The target was a coactosin-like protein from the sea slug family Plakobranchidae, possibly a single domain of it. Its site combined a partly hydrophobic helix face with neighboring strands and loops rich in aspartate.

Target sequence: MPTTVDKDAISPLYEAVRDDGNELTWLTVRRDGGDLVVDSSGTEYDEFLACLKEDECRFGYVRVTTGDEMSKRAKFAFITWSAPSAGALKRAQLSVDKTALKNVIKSFAVELLTDDKADLSLENVSALVRKAGGANYGTG

Starting nanobody (VHH), numbered sequentially rather than by an antibody scheme: QVQLQESGGGLVQPGGSLRLSCAASGTPISKLYMGWYRQAPGKERELVASITEYGIIFYAESVEGRFTISRDNVKNTLYLQMNSLKPEDTAMYYCRDFYYRSWGQGTQVTVSS

In silico complex, binder last:
């Protein structure tokens, strides 16, 4: 059962999220029939979290800026939302869909699969991307 | 749901200009991620330009610098200003909404001397 990705819609948003000159900081993707399509995008992290429904799986791509000393560094997380009230077949489909989507969303520092929004707090995701980007020697 | 209707196509000489319109109904265009596609005879539809509800714009390389996408939230209308038209721009032009995945019926643009 092949998964089709609407790259005409998703690829420009992915590039916008990666662009330091662009204010867009996240996008979400949903399944519609056999297609992965854009669900939403935005500039505020709380709006991203609001897109993650209890009964519908989603993918997210988010920009996290680690502001350190003299310069900020943008890092990116690929998020798989395994909706806790979604059926087992829909959750099982996430693996196939994720592989297809990664052919369009190719670059990220970390990947997180979760069914709990507490795991997706900006603080937690920021910590994960900082750890993946290398350790600060003073913190270890 | 959103319904889309294009207009503004026609016959124009090379180097000329046209402005296409896409009237949307059912949903405020300020909440939509939309684009223009075109399909030349014998070819597949290709994305020409898109604009998100945040105003983020993308252009295909073949039209960048010549075409301008814009919208008027009061008239609920998406536009494509096409300048410096070339014979290879000849195609049926379609308006699309990426969120509800709706298409218009198309408007023909023909660039010929």
């Amino acid at each position: 059962m092949p998964t089709t990705v609407d790259k005409d819609a998703i690829s420009p948003l992915y590039e916008a999220v990666r662009d330091d000159g662009n204010e867009l900081t996240w996008l979400t993707v949903r399944r519609d029939g056999g297609d992965l399509v854009v669900d939403s995008s935005g500039t505020e992290y709380d709006e991203f979290l609001a897109c993650l429904k209890e009964d519908e799986c989603r993918f997210g791509y988010v920009r996290v800026t680690t502001g350190d000393e003299m310069s900020k560094r943008a890092k990116f997380a690929f998020i798989t939302w395994s909706a806790p009230s979604a059926g087992a077949l829909k959750r099982a489909q996430l693996s196939v869909d994720k592989t297809a989507l990664k052919n369009v969303i190719k670059s990220f520092a970390v990947e997180l699969l979760t069914d709990d929004k507490a795991d997706l707090s900006l603080e937690n995701v920021s910590a994960l991307v900082r750890k993946a980007g290398g350790a600060n020697y003073g913190t270890g | 749901q959103v319904q889309l209707q294009e207009s503004g196509g026609g016959l124009v000489q090379p180097g000329g200009s046209l402005r296409l319109s896409c009237a949307a109904s059912g949903t405020p265009i300020s909440k939509l991620y939309m684009g223009w596609y075109r399909q030349a005879p014998g070819k597949e539809r290709e994305l020409v330009a898109s604009i998100t509800e945040y105003g983020i714009i993308f252009y295909a390389e073949s039209v960048e610098g010549r075409f301008t996408i814009s919208r008027d939230n009061v008239k609920n209308t998406l536009y494509l200003q096409m300048n410096s038209l070339k014979p290879e721009d000849t195609a049926m032009y379609y308006c699309r909404d990426f969120y509800y995945r709706s298409w218009g019926q198309g408007t023909q643009v023909t660039v010929s001397s």

Every structure and outcome here reflects a computed view of the interface, not a laboratory measurement. Each variant was made from the best design so far, the incumbent, and compared with it.

The first edit, Y33L, replaced a CDR1 tyrosine that hydrogen-bonded to the backbone of target A9 and lay against target A9, L13 and V38. The variant was predicted to lose much of its affinity. Leucine still met target A9 and L13, but lacked the hydroxyl for the bond and apparently the length to reach target V38.

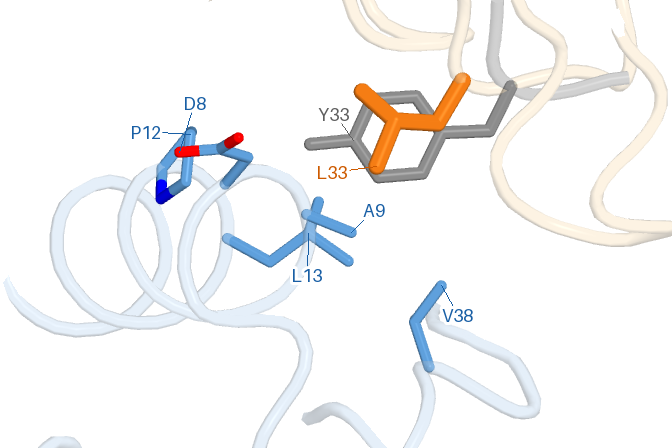
Y33L beside target A9, L13 and V38, with the old side chain gray, the new one orange and target residues blue. The close-ups each come from a single predicted structure, whose polar contacts are dashed; the text goes by what most predictions agree on, which may be fewer bonds.

G55N/I56V changed CDR2, where G55 had no lasting target contact and I56 touched target A16, N22 and L24. Relative to the incumbent, the pair was predicted to favor complex formation, and it was carried forward. N55 made no stable contact either, and V56 kept only target A16, so the contacts did not explain the gain.

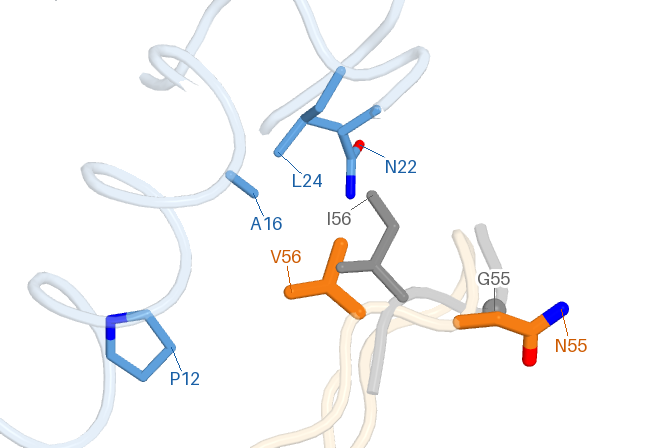
G55N/I56V with target P12, A16, N22 and L24.

Y33L was then applied to the new incumbent, whose tyrosine still engaged target A9, L13 and V38. With this edit, the binder was expected to bind far worse. The hydrogen bond and the target V38 contact disappeared again, and binder F58 left target P12. New contacts, binder E53 with target S41 and binder F98 with target D8, evidently did not compensate.

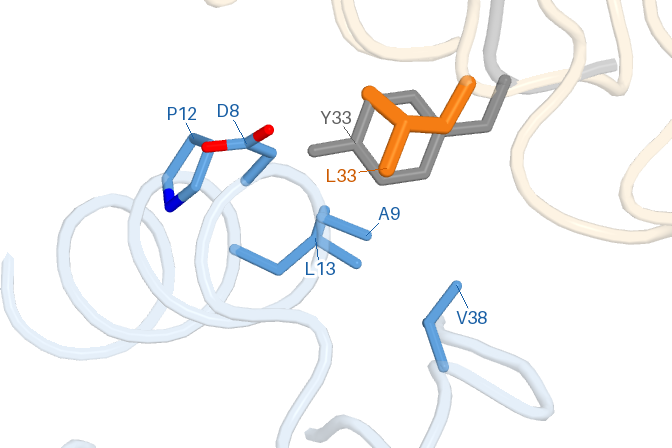
Y33L among target D8, A9, P12, L13 and V38.

Y33D put a short acid in place of the ring lying on target A9, L13 and V38. It seemed to hurt predicted binding severely. No reliable binding mode emerged, plausibly because aspartate left the hydrophobic patch uncovered and brought negative charge to an acidic surface.

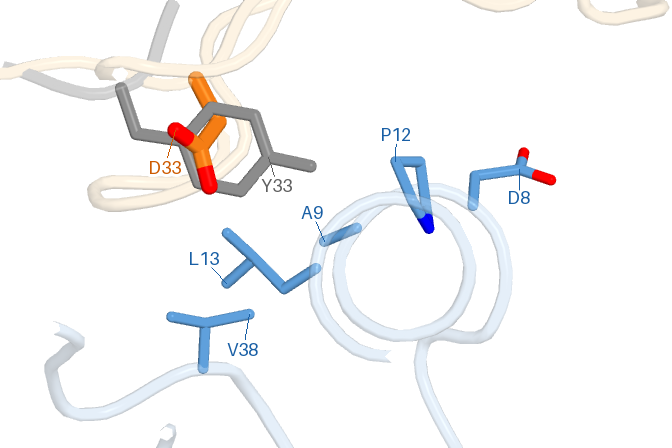
Y33D near target D8, A9, L13 and V38.

Y99H/R101N altered CDR3. Y99 had rested along target V38, D39 and S40 and hydrogen-bonded to target S41, while R101 had touched target V37 and formed salt bridges with target D32 and D35. When the pair was introduced, computed binding was greatly weakened. H99 made backbone-mediated hydrogen bonds with target R30 and D39, but N101 only grazed target D32. Lost charge pairing, lost packing or both could have been responsible.

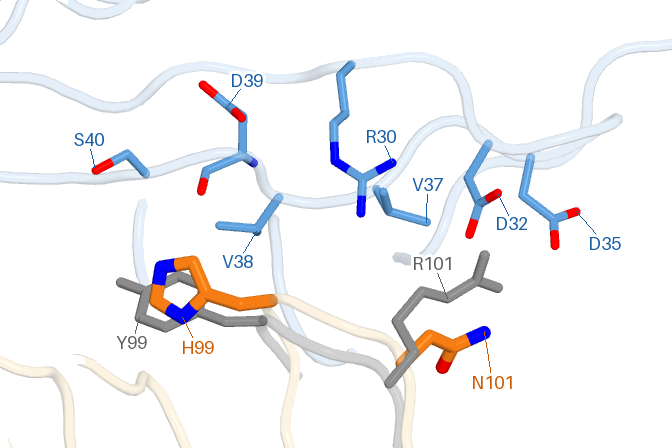
Y99H/R101N with target R30, D32, D35, V38 and D39.

Y33R/F98Y changed two rings that met at target A9, with Y33 also covering target L13 and V38. Predicted binding worsened sharply. The binder could not be placed with confidence; arginine probably suited the nonpolar patch poorly, though the effect of F98Y was not isolated.

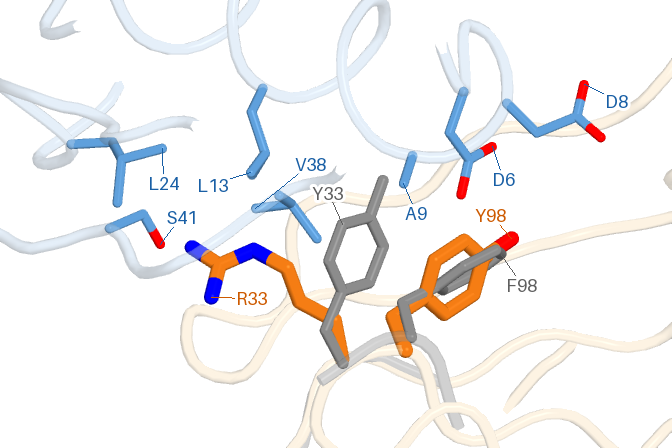
Y33R/F98Y laid onto the earlier design's pose, with target D8, A9, L13 and V38.

V56I/F58Y restored isoleucine where valine touched target A16 and added a hydroxyl to the ring on target P12. The variant roughly kept its predicted affinity, and the incumbent stayed. I56 reached target L24 as well as A16, and Y58 still lay on target P12, suggesting that these conservative edits preserved the useful packing.

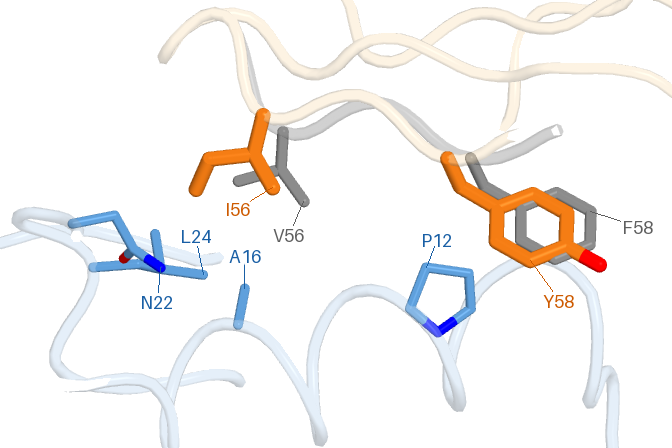
V56I/F58Y beside target P12, A16 and L24.

Y33M/R101Y replaced both the tyrosine bonded to target A9 and the arginine paired with target D32 and D35. Relative to the incumbent, it was predicted to strongly disfavor complex formation. No dependable pose was found. Methionine could not donate the hydrogen bond, nor tyrosine supply the charge, and either loss may have contributed.

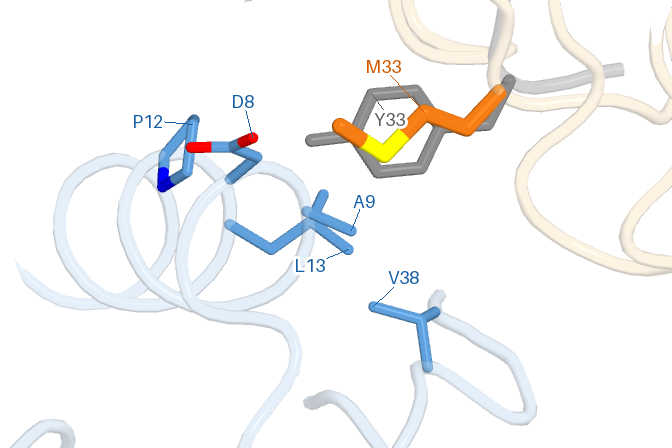
The Y33M edit with target A9, L13 and V38.

Y54M/Y99M exchanged the tyrosine on target L24, G42 and T43 and the one along target V38 to S41. With both edits made, the binder was expected to bind much worse. M54 retained only target L24, and M99 merely brushed target R30 and D39. Binder V56 also traded target A16 for L24. Flexible chains probably covered these surfaces less well than flat rings.

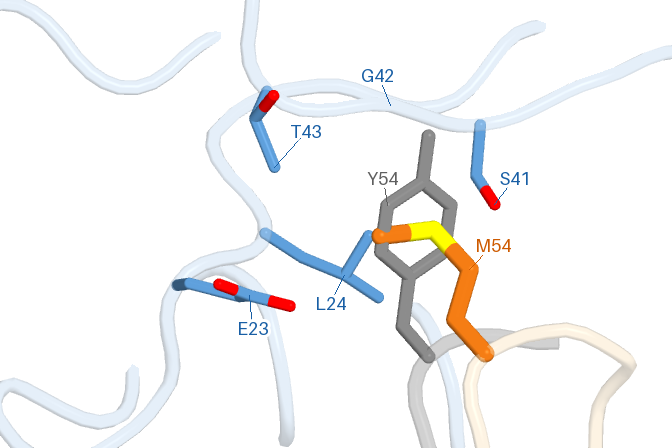
The Y54M edit with target L24, G42 and T43.

R96F/Y99F removed the CDR3 charge paired with target D6 and the hydroxyl of the tyrosine bonded to target S41. The combination seemed to hurt modelled binding badly. F96 found no regular partner, F99 traded its packing for a backbone hydrogen bond to target R30, and binder R101 lost its salt bridge to target D35. The damage may have reflected a general loosening of CDR3.

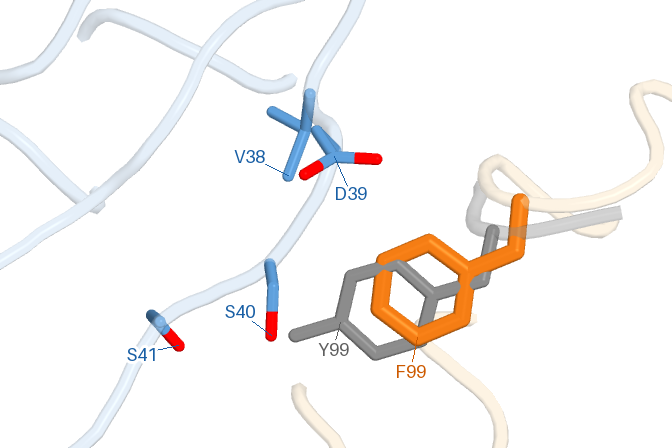
The Y99F edit along target V38, D39, S40 and S41.

Y33K substituted lysine for the tyrosine spanning target A9, L13 and V38. When it was introduced, predicted binding was greatly weakened. No trustworthy pose remained. Since leucine and aspartate had also fared badly alone, the position seemed to need tyrosine's shape and hydrogen bond more than any charge or simple hydrophobicity.

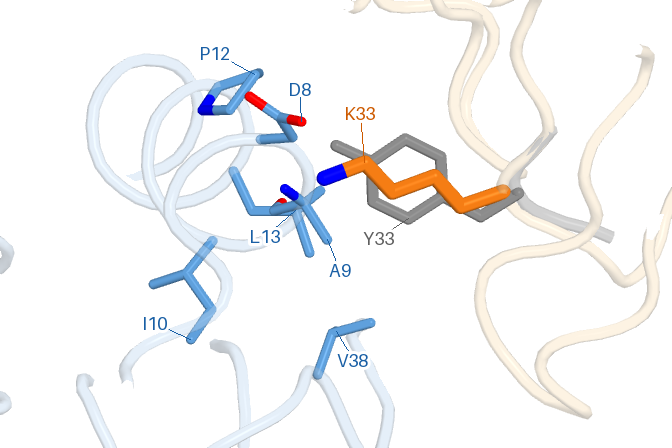
Y33K laid onto the earlier design's pose, near target A9, L13 and V38.

T52S trimmed a methyl group from a CDR2 residue that only skimmed target L13. Predicted binding improved, and this variant became the incumbent. Serine touched target L13 just as lightly, but binder V56 now also packed against target P12 and L13. The smaller side chain may have let the loop settle closer to the helix.

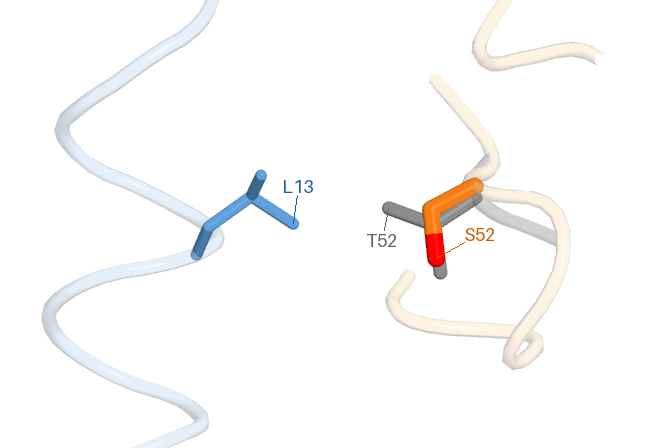
T52S beside target L13.

Y33E/Y99F edited the tyrosine on target A9, L13 and V38 and the one now resting on target V38 and D39. The variant lost a great deal of predicted affinity. The pose shifted: E33 hydrogen-bonded to target S41, F99 moved to target R30, and binder Y54 left target L24. Framework residues Y37 and L47, both previously on target D8, rearranged their contacts too. Glutamate may have favored a polar partner over the hydrophobic patch.

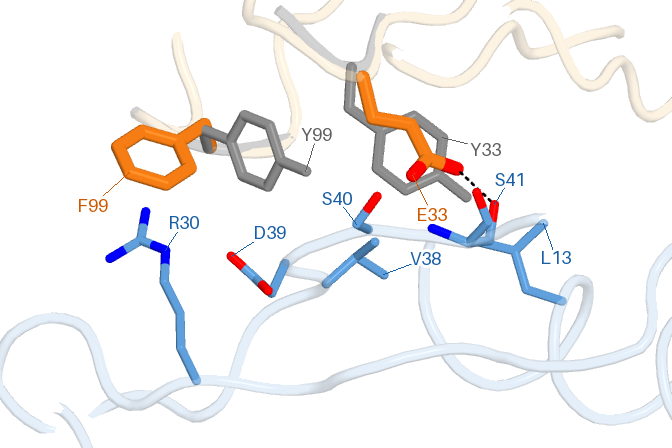
Y33E/Y99F with the old binder laid onto the new pose, showing target L13, R30, V38 and S41.

S52Y placed a large ring where serine had lightly touched target L13. Relative to the incumbent, it was predicted to disfavor complex formation. Y52 lay on target P12 and L13 and took over the hydrogen bond to target A9. Binder Y33 turned to target S41, and binder V56 lost target P12. The new ring apparently displaced contacts worth more than its own.

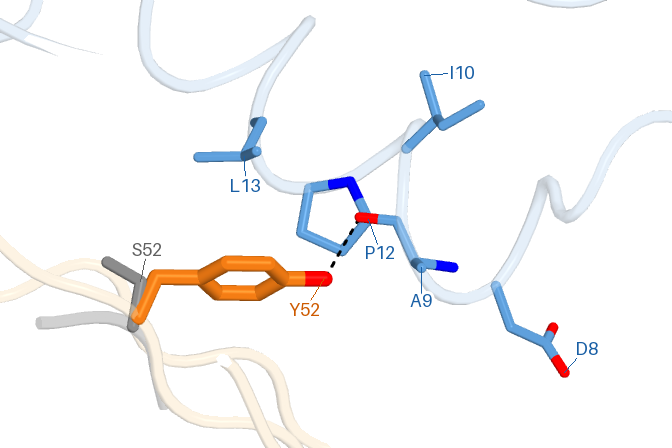
S52Y with target A9, P12 and L13.

Y33N/F98L shrank both aromatic residues touching target A9, including the one bonded to its backbone. With these edits, the binder was expected to bind far worse. Its placement became uncertain, probably because the smaller side chains could not cover the helix, though their shares of the loss were unknown.

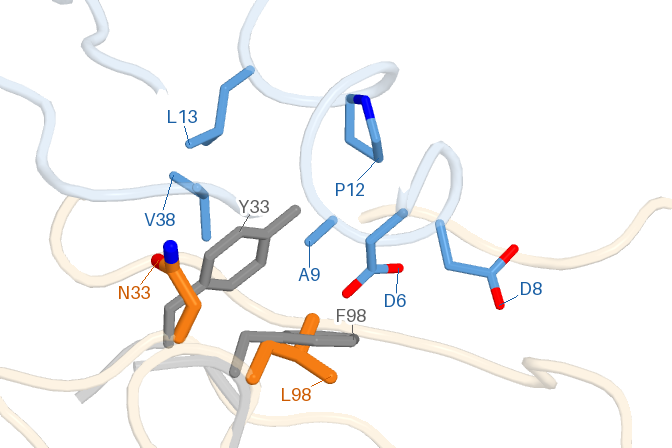
Y33N/F98L laid onto the earlier design's pose, with target D8, A9, L13 and V38.

R96Y/Y99F replaced the arginine paired with target D6 and the tyrosine on target V38 and D39. It seemed to matter little for predicted binding and was not adopted. Y96 had no persistent contact and F99 only faint ones, while binder Y54 gained target S41 and binder F98 gained target D8. The salt bridge to target D6 thus looked dispensable here. Unlike R96F/Y99F, this variant kept the binder's R101 salt bridges, which might explain the contrast, although it also carried T52S.

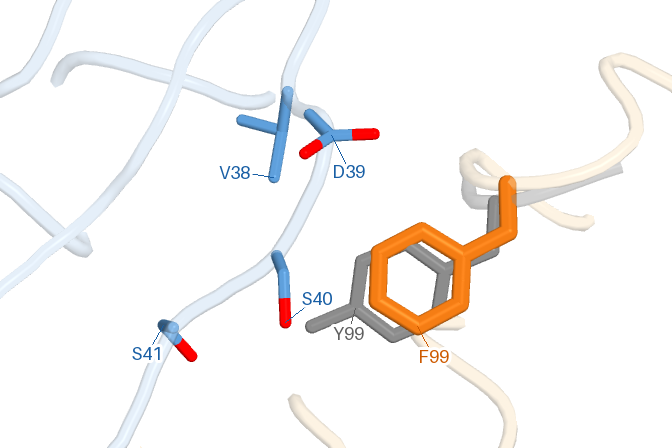
The Y99F edit beside target V38, D39, S40 and S41.

M34I changed a CDR1 residue with no consistent target contact. Predicted binding held, and the incumbent was retained. Isoleucine likewise stayed off the target, as expected for a position that usually faces the nanobody's core.

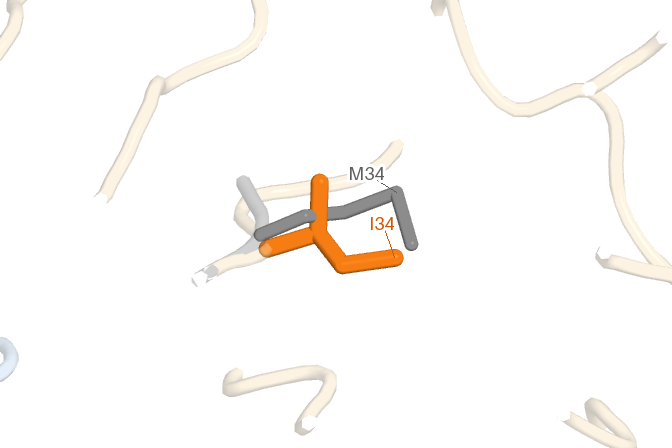
M34I, with no target residue close enough to be drawn.

Y33D/R101L put an acid at the position covering target A9, L13 and V38, and a leucine at the one paired with target D32 and D35. When both were introduced, computed binding was severely weakened. No convincing pose was obtained, as with Y33D alone, so the cost of R101L could not be judged.

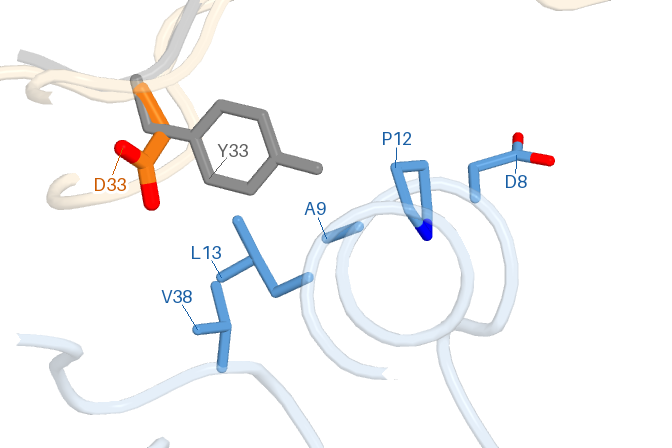
The Y33D edit laid onto the earlier design's pose, near target A9, L13 and V38.

The best design overall carried T52S/G55N/I56V. It was predicted to bind far better than the starting nanobody, with a confidently modelled interface.

Final sequence: QVQLQESGGGLVQPGGSLRLSCAASGTPISKLYMGWYRQAPGKERELVASISEYNVIFYAESVEGRFTISRDNVKNTLYLQMNSLKPEDTAMYYCRDFYYRSWGQGTQVTVSS

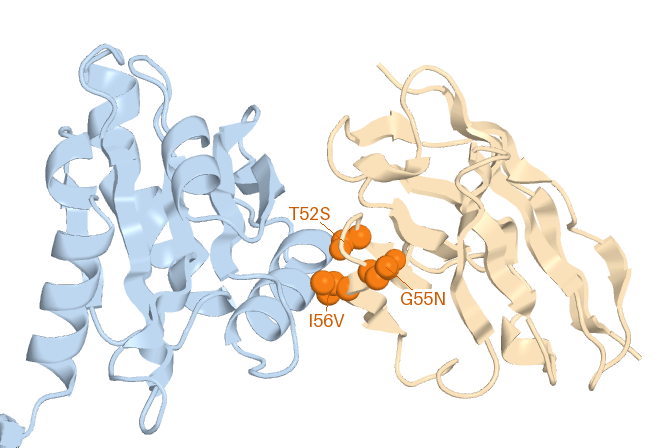
The whole final complex, target pale blue and binder pale orange, with side chains that differ from the start as orange spheres.

Above all, the predictions favored tyrosine at binder position 33, spanning target A9, L13 and V38 and bonding to the helix backbone. Every variant that replaced it fared far worse, although no other aromatic was tried. In CDR2 they favored a small residue at 52, with a branched aliphatic at 56 and rings at 54 and 58 covering target L24 and the helix face. Asparagine at 55 came with a gain but was never tested alone.

The favored binder also kept framework Y37 and L47 on target D8, aromatics at 98 and 99 against target A9 and the strand, and R101 paired with target D32 and D35. The framework pair went untested, and the CDR3 evidence came only from combined edits, in which R96 appeared replaceable in one setting. The predictions argued against charged or nonaromatic residues at binder position 33, against bulk at 52 that displaced Y33, and, more tentatively, against giving up the rings at 54 and 99 or the positive charge at 101.